Minibinder variants against 3-demethylubiquinone-9 3-methyltransferase

The starting design was a helical minibinder of 70 residues with no reliable placement on its target, 3-demethylubiquinone-9 3-methyltransferase from Alphaproteobacteria. All structures and binding effects here were computed, and experiments might show something different.

Target sequence: MSDIINPCLWFDGQAEEAAHFYASLLPDSHVDAVNRAPADFPDGRKGDVLTVEFTLAGRPFVGLNGGPLFKFNEAVSFQIHCKDQEEVDRLSNALSAIPEAEQCGWVKDKFGLSWQIVPEVLLRLMKASDPGKAQRVMEAMLTMKRIDIAAIERAAEEGHSMNEAARSSMGVE

Starting binder sequence: MTMSEAMRAALAEDITPEEFLELVRELFELVEELAEDNGDDDDDEEIGDLLVSLFWFIMNVAQWRFRRRQ

The predicted pose of the binder on its target:
């Protein structure tokens, strides 16, 4: 059921290079097939790579060498959920090719595709149903390019300590 | 201000980073008000889901806002 919808990514000639690059970074990932053009086409010749079928983290993808007409933008992005700072750092280092596009865990790769590199703990902190903690975590994240797990965990706890101290000193009411 | 009004304002083309951060504060204050009105466990899951939704909204809007630096 989960494999009946597969992303098809439009590249300007780099679909095979991109597929190998992504597959080298993610678990359960590989290039499945490289399909070559059976005849000349507007942006290439017979024998050029036209499509690449590949798997990323167990999900089928298609890369299409469609030519220069379309480019990726931020309206579509792929989220990677990371277990720890080591994964965040490794994937950010590998994927982030445009430093000025790096913000709030977003990176843009050398093909122009947008990724969100999100530590799993961030969602757990937001889902804890404490709006004050969630606000502090969010405000800390908004100051970041790459998400720093220790910093968001510290932000989550700082309000607790301050609130506890304030409640103790306000016991006169 | 309603949550819908605050979210719409956060998407305004000419909003400054400072104004955006103030709207973020307002959004969380609105959720805090909802949480104070409800004091049982059923509402806790609902509040958590709302906070996650706000996280995704803000995170996706913020990357555009803060990329427009000098």
């Amino acid at each position: 059921m989960s494999d009946i919808i597969n992303p098809c990514l439009w590249f300007d000639g780099q679909a095979e290079e991109a597929a190998h690059f992504y597959a080298s970074l993610l678990p359960d990932s590989h290039v499945d097939a490289v399909n070559r053009a059976p005849a000349d086409f507007p942006d290439g010749r017979k024998g050029d790579v036209l499509t690449v079928e590949f798997t990323l983290a167990g999900r089928p993808f298609v890369g299409l060498n469609g030519g220069p007409l379309f480019k990726f933008n931020e309206a579509v992005s792929f989220q990677i959920h990371c277990k720890d700072q080591e994964e965040v750092d490794r994937l950010s280092n590998a994927l982030s090719a445009i430093p000025e596009a790096e913000q709030c865990g977003w990176v843009k790769d050398k093909f122009g595709l947008s990724w969100q590199i999100v530590p799993e703990v961030l969602l757990r902190l937001m889902k804890a149903s404490d709006p004050g903690k969630a606000q502090r975590v969010m405000e800390a994240m908004l100051t970041m390019k790459r998400i720093d797990i220790a910093a968001i965990e510290r932000a989550a706890e700082e309000g607790h300590s301050m609130n506890e101290a304030a409640r103790s000193s306000m016991g006169v009411e | 201000m309603t949550m819908s009004e605050a979210m719409r304002a956060a998407l305004a083309e000419d909003i400054t980073p400072e104004e955006f951060l103030e709207l973020v504060r307002e959004l969380f204050e609105l959720v805090e008000e909802l949480a104070e009105d409800n004091g049982d466990d059923d509402d806790d899951e609902e509040i958590g889901d709302l906070l996650v939704s706000l996280f995704w909204f803000i995170m996706n809007v913020a990357q555009w806002r803060f990329r427009r630096r000098q």

Each variant was compared with its parent, the best design up to that point. Below, residues numbered up to 70 belong to the binder, and higher numbers to the target.

The first variant, A35G+M59I+F66M, changed one residue in helix 2 and two in helix 3, none with assignable contacts. Predicted binding was reduced. The binder still had no settled position, so the structure offered no explanation.

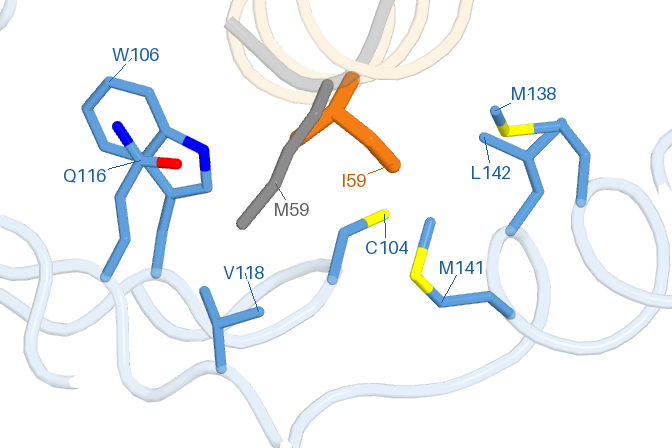
M59I near target C104, W106 and M138, with the old side chain in gray, the new one in orange and target residues in blue. The close-ups each come from a single predicted structure, whose polar contacts are dashed; the text follows the consensus of the predictions, so the two can differ.

F28S+F55E+R67A, also made from the unplaced starting design, exchanged two aromatic residues for polar ones and removed a positive charge. This reduced predicted binding, again without a dependable pose. Loss of hydrophobic surface may have contributed.

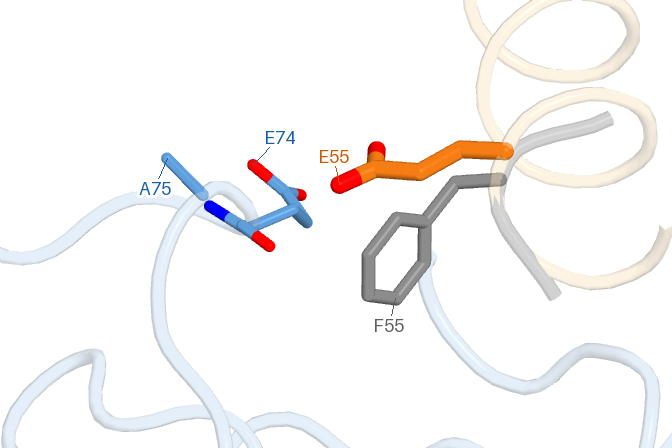
F55E with target E74 and A75, the old binder superimposed on the new pose.

E32R+F66G+R68K reversed a charge in helix 2 and altered two residues near the end of helix 3, whose original contacts were likewise unknown. Predicted binding improved, and this variant became the parent. The binder now had a defined position, with R32 hydrogen bonding to target Q135, while G66 and K68 made no consistent contact. Either the new bond or removal of the bulky F66 could have helped it settle.

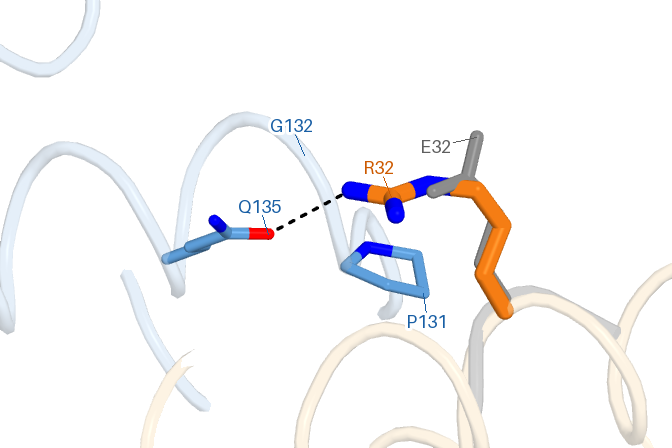
E32R beside target P131, G132 and Q135.

Next came V31F+L51M+R67H. V31 had rested on target P131, and L51 against S129, P131 and A134. R67 had formed a salt bridge with target E74 while lying near the positive K108. Predicted binding was greatly reduced, and the defined pose was lost. Crowding around P131 was one possible cause, although the mutations were not tested separately.

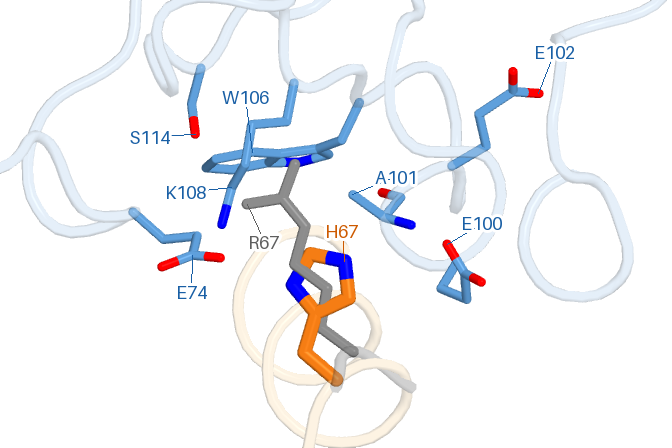
R67H among target E74, A101, W106 and K108.

L51N alone put a polar amide in place of the leucine lying against target S129, P131 and A134. Predicted binding was reduced, and the binder could no longer be placed reliably. The nonpolar surfaces of proline and alanine probably needed a hydrophobic partner.

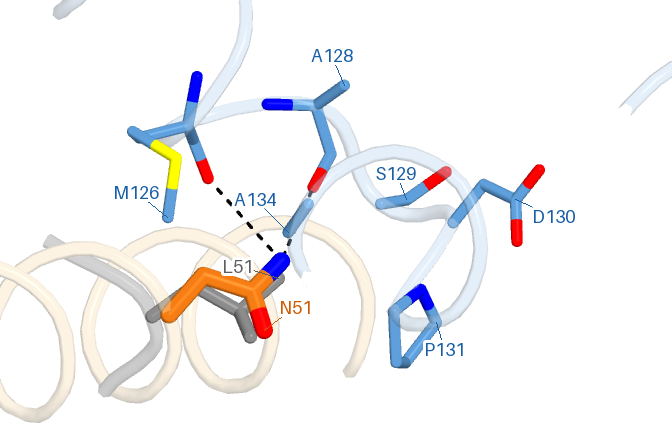
L51N next to target S129, P131 and A134.

In F20I+A35M+Q63Y, the mutated residues were F20, which had grazed target L142, A35, which had just reached P131, and Q63, which had leaned on W106. The combination greatly reduced predicted binding. With no trustworthy pose to inspect, the loss could not be traced to any one mutation.

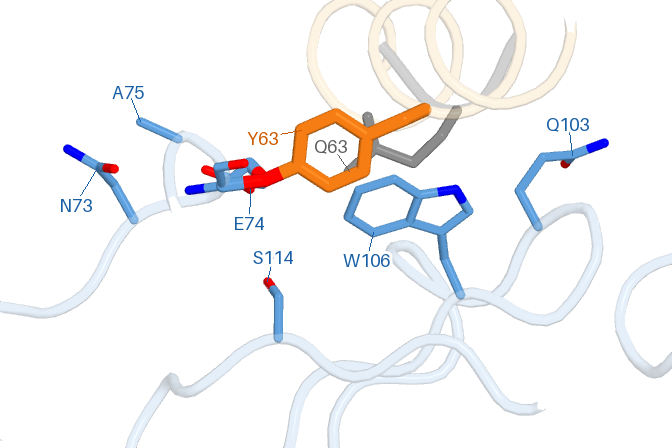
Q63Y with target E74, Q103, W106 and S114.

F55M changed a helix 3 residue seated in the target's hydrophobic patch of L122, L123, M126, M138 and M141. Predicted binding was greatly improved, and the mutation was carried forward. Methionine kept those contacts except L123, while binder F28 gained contact with target M126 and binder Q63 with target Q103. A flexible, slimmer side chain probably fitted the patch better than a rigid ring, letting both helices settle against the target.

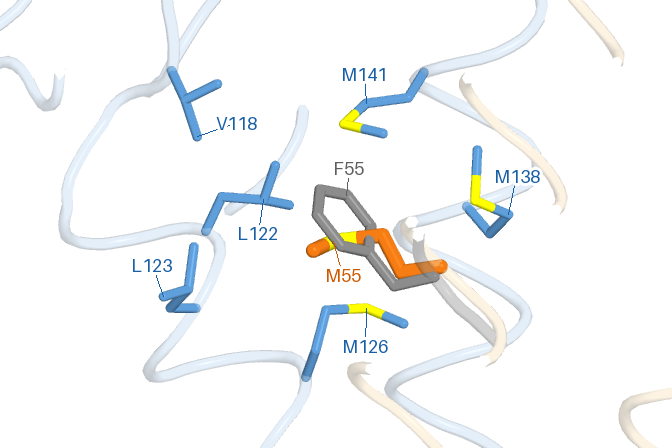
F55M among target L122, L123, M126, M138 and M141.

R32N+L51F+A62T followed. R32 had touched target P131 and hydrogen bonded to Q135, L51 had covered S129, P131 and A134, and A62 had brushed Q103, C104 and L142. Predicted binding was sharply reduced, and the placement became uncertain. Asparagine may have been too short to reach Q135, or the larger residues at 51 and 62 may not have fitted.

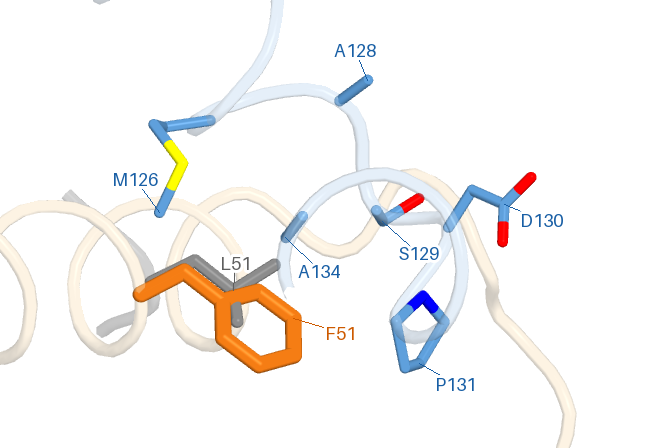
L51F beside target M126, S129, P131 and A134.

W56E replaced the tryptophan lying across target Q79, V118 and L123 with an acid. The result was a large reduction in predicted binding. E56 hydrogen bonded to Q79 but lost V118 and L123. The polar bond apparently could not make up for the nonpolar surface that the indole ring had covered.

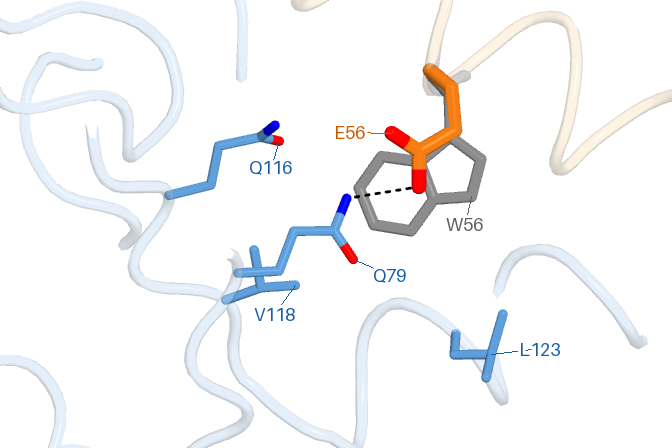
W56E near target Q79, V118 and L123.

Q63Y was then made by itself, at a glutamine that touched target Q103 and W106. It improved predicted binding and was kept. Tyrosine retained both contacts, reached target E74 and A101, and hydrogen bonded to S114, suggesting that its ring and hydroxyl suited this partly polar site. Binder M59 also gained contact with target W106, and N60 bonded to the backbone of E74, although I47 and G48 let go of S129. The earlier loss with Q63Y therefore probably reflected its companion mutations or the different parent.

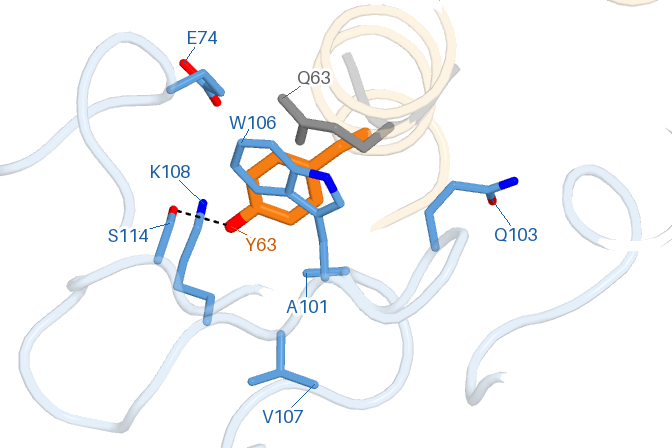
Q63Y among target E74, A101, Q103, W106 and S114.

A35K+D37A+R67I changed two helix 2 residues that had no persistent contacts in this parent, along with the arginine paired with target E74. Predicted binding was improved, making this the new parent. K35 hydrogen bonded to the backbone of target S129 and lay against P131, I67 touched E74 and A101, and A37 remained out of contact. Binder D44 and I47 also met S129, and Q70 bonded to the backbone of target E100. The gain may have come from the lysine's anchoring, from relief of repulsion between R67 and target K108, or from both.

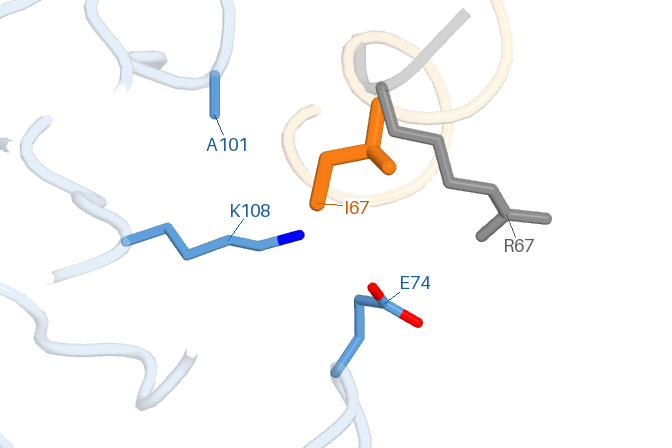
R67I beside target E74, A101 and K108.

F28Y+R32K+I67K involved the ring nestled among target M126, A134, Q135 and M138, the arginine on P131, and the isoleucine on E74 and A101. Predicted binding was greatly reduced, with no clear pose remaining. Burying a hydroxyl in the largely nonpolar site of F28 was a plausible cost, but either lysine could also have contributed.

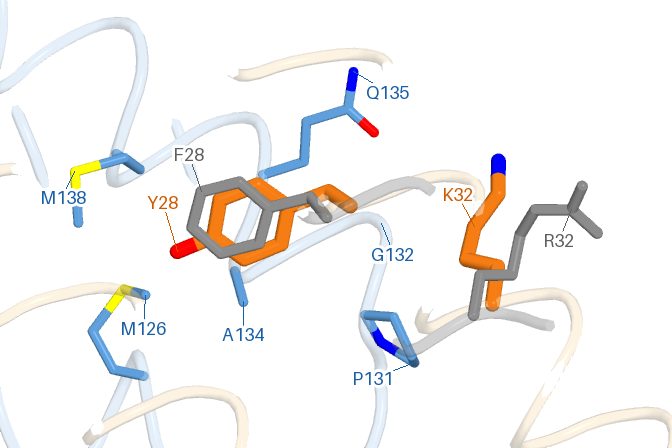
F28Y+R32K with target M126, P131, A134, Q135 and M138.

Before R25K+V52I+I67R, R25 had formed a salt bridge with target E139, V52 had touched M126 and K127, and I67 had met E74 and A101. This variant showed reduced predicted binding. K25 still touched E139 but lost the salt bridge, and I52 added contact with L123. R67 regained its bridge to E74, along with its proximity to K108. Binder L21, M59 and N60 also lost interactions. Together, these losses and the charge repulsion probably outweighed the gains.

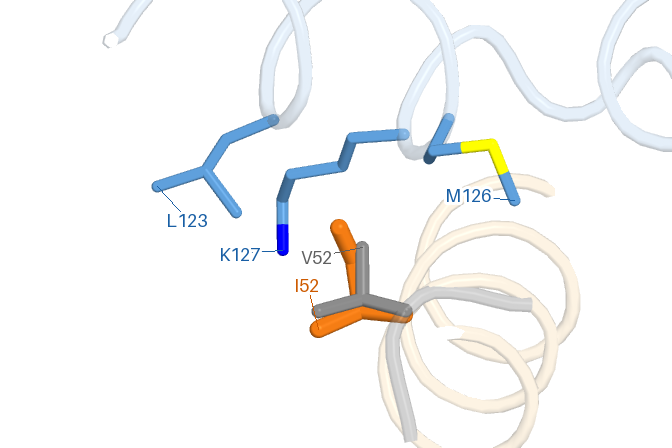
V52I next to target L123, M126 and K127.

A62G removed a methyl group that made only glancing contact with target Q103, C104 and L142. Predicted binding was greatly reduced. Glycine still skimmed C104 and L142, but packing shifted elsewhere: binder F28 and V52 lost target M126 and M55 lost M141, while F20, L51 and M55 picked up other contacts. The local change hardly explained so large an effect; glycine may have loosened helix 3.

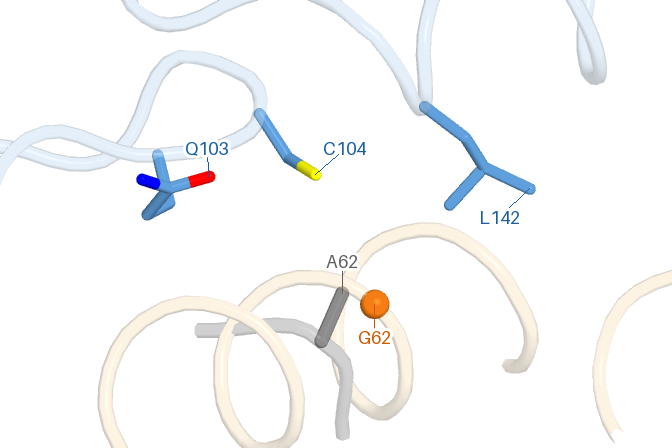
A62G near target Q103, C104 and L142.

R32Y+W64F+I67L exchanged the residues resting, respectively, on target P131, on E74, and on E74 and A101. A large reduction in predicted binding followed. Y32 kept the P131 contact, but neither F64 nor L67 held on to the target, and binder M59 lost target W106. The end of helix 3 seemed to depend on side-chain size and shape as well as hydrophobicity.

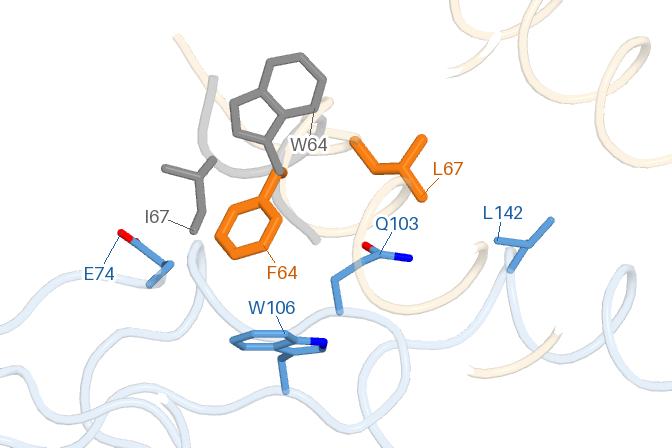
W64F+I67L with target E74, Q103 and W106, the old binder superimposed on the new pose.

G66I added a branched side chain where glycine had made no lasting contact. This strongly reduced predicted binding. I66 reached target Q103, and M55 and M59 shifted their contacts, while binder L21 and R25 lost their packing against target E139. Bulk here may have tilted the binder, which would also fit the earlier improvement when F66 was among the residues replaced.

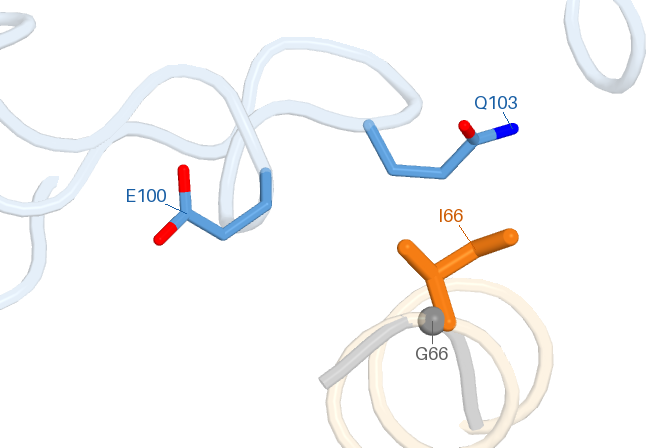
G66I beside target E100 and Q103.

The best design overall was the parent established by A35K+D37A+R67I. It carried E32R+A35K+D37A+F55M+Q63Y+F66G+R67I+R68K, had a well-defined modelled interface, and showed greatly improved predicted binding over the start.

Final binder sequence: MTMSEAMRAALAEDITPEEFLELVRELFELVRELKEANGDDDDDEEIGDLLVSLMWFIMNVAYWRGIKRQ

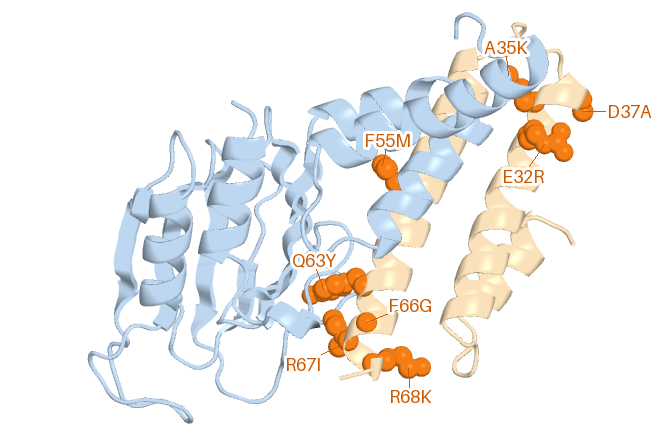
The final complex, with the target in pale blue, the binder in pale orange and side chains that differ from the start as orange spheres.

The predictions favored a hydrophobic face, formed by binder helices 2 and 3, over the target's methionine-rich patch. F28 and M55 met target M126 and M138, supported by V24, V52, I58 and M59. Single mutations gave the clearest preferences: flexible methionine over phenylalanine at 55, leucine over asparagine at 51, tryptophan over glutamate at 56, and tyrosine over glutamine at 63, where it joined target W106 and S114. Alanine was preferred to glycine at 62, and glycine to isoleucine at 66.

Around this core, the favored design paired binder R25 with target E139 and D49 with K127. It placed R32 and K35 by target P131, with K35 bonding to the S129 backbone, and set W64 and I67 against E74. These choices were less certain, since none was tested alone. The predictions argued against polar residues in the hydrophobic face, glycine at 62 and bulk at 66, and more tentatively against a positive charge at 67 near target K108.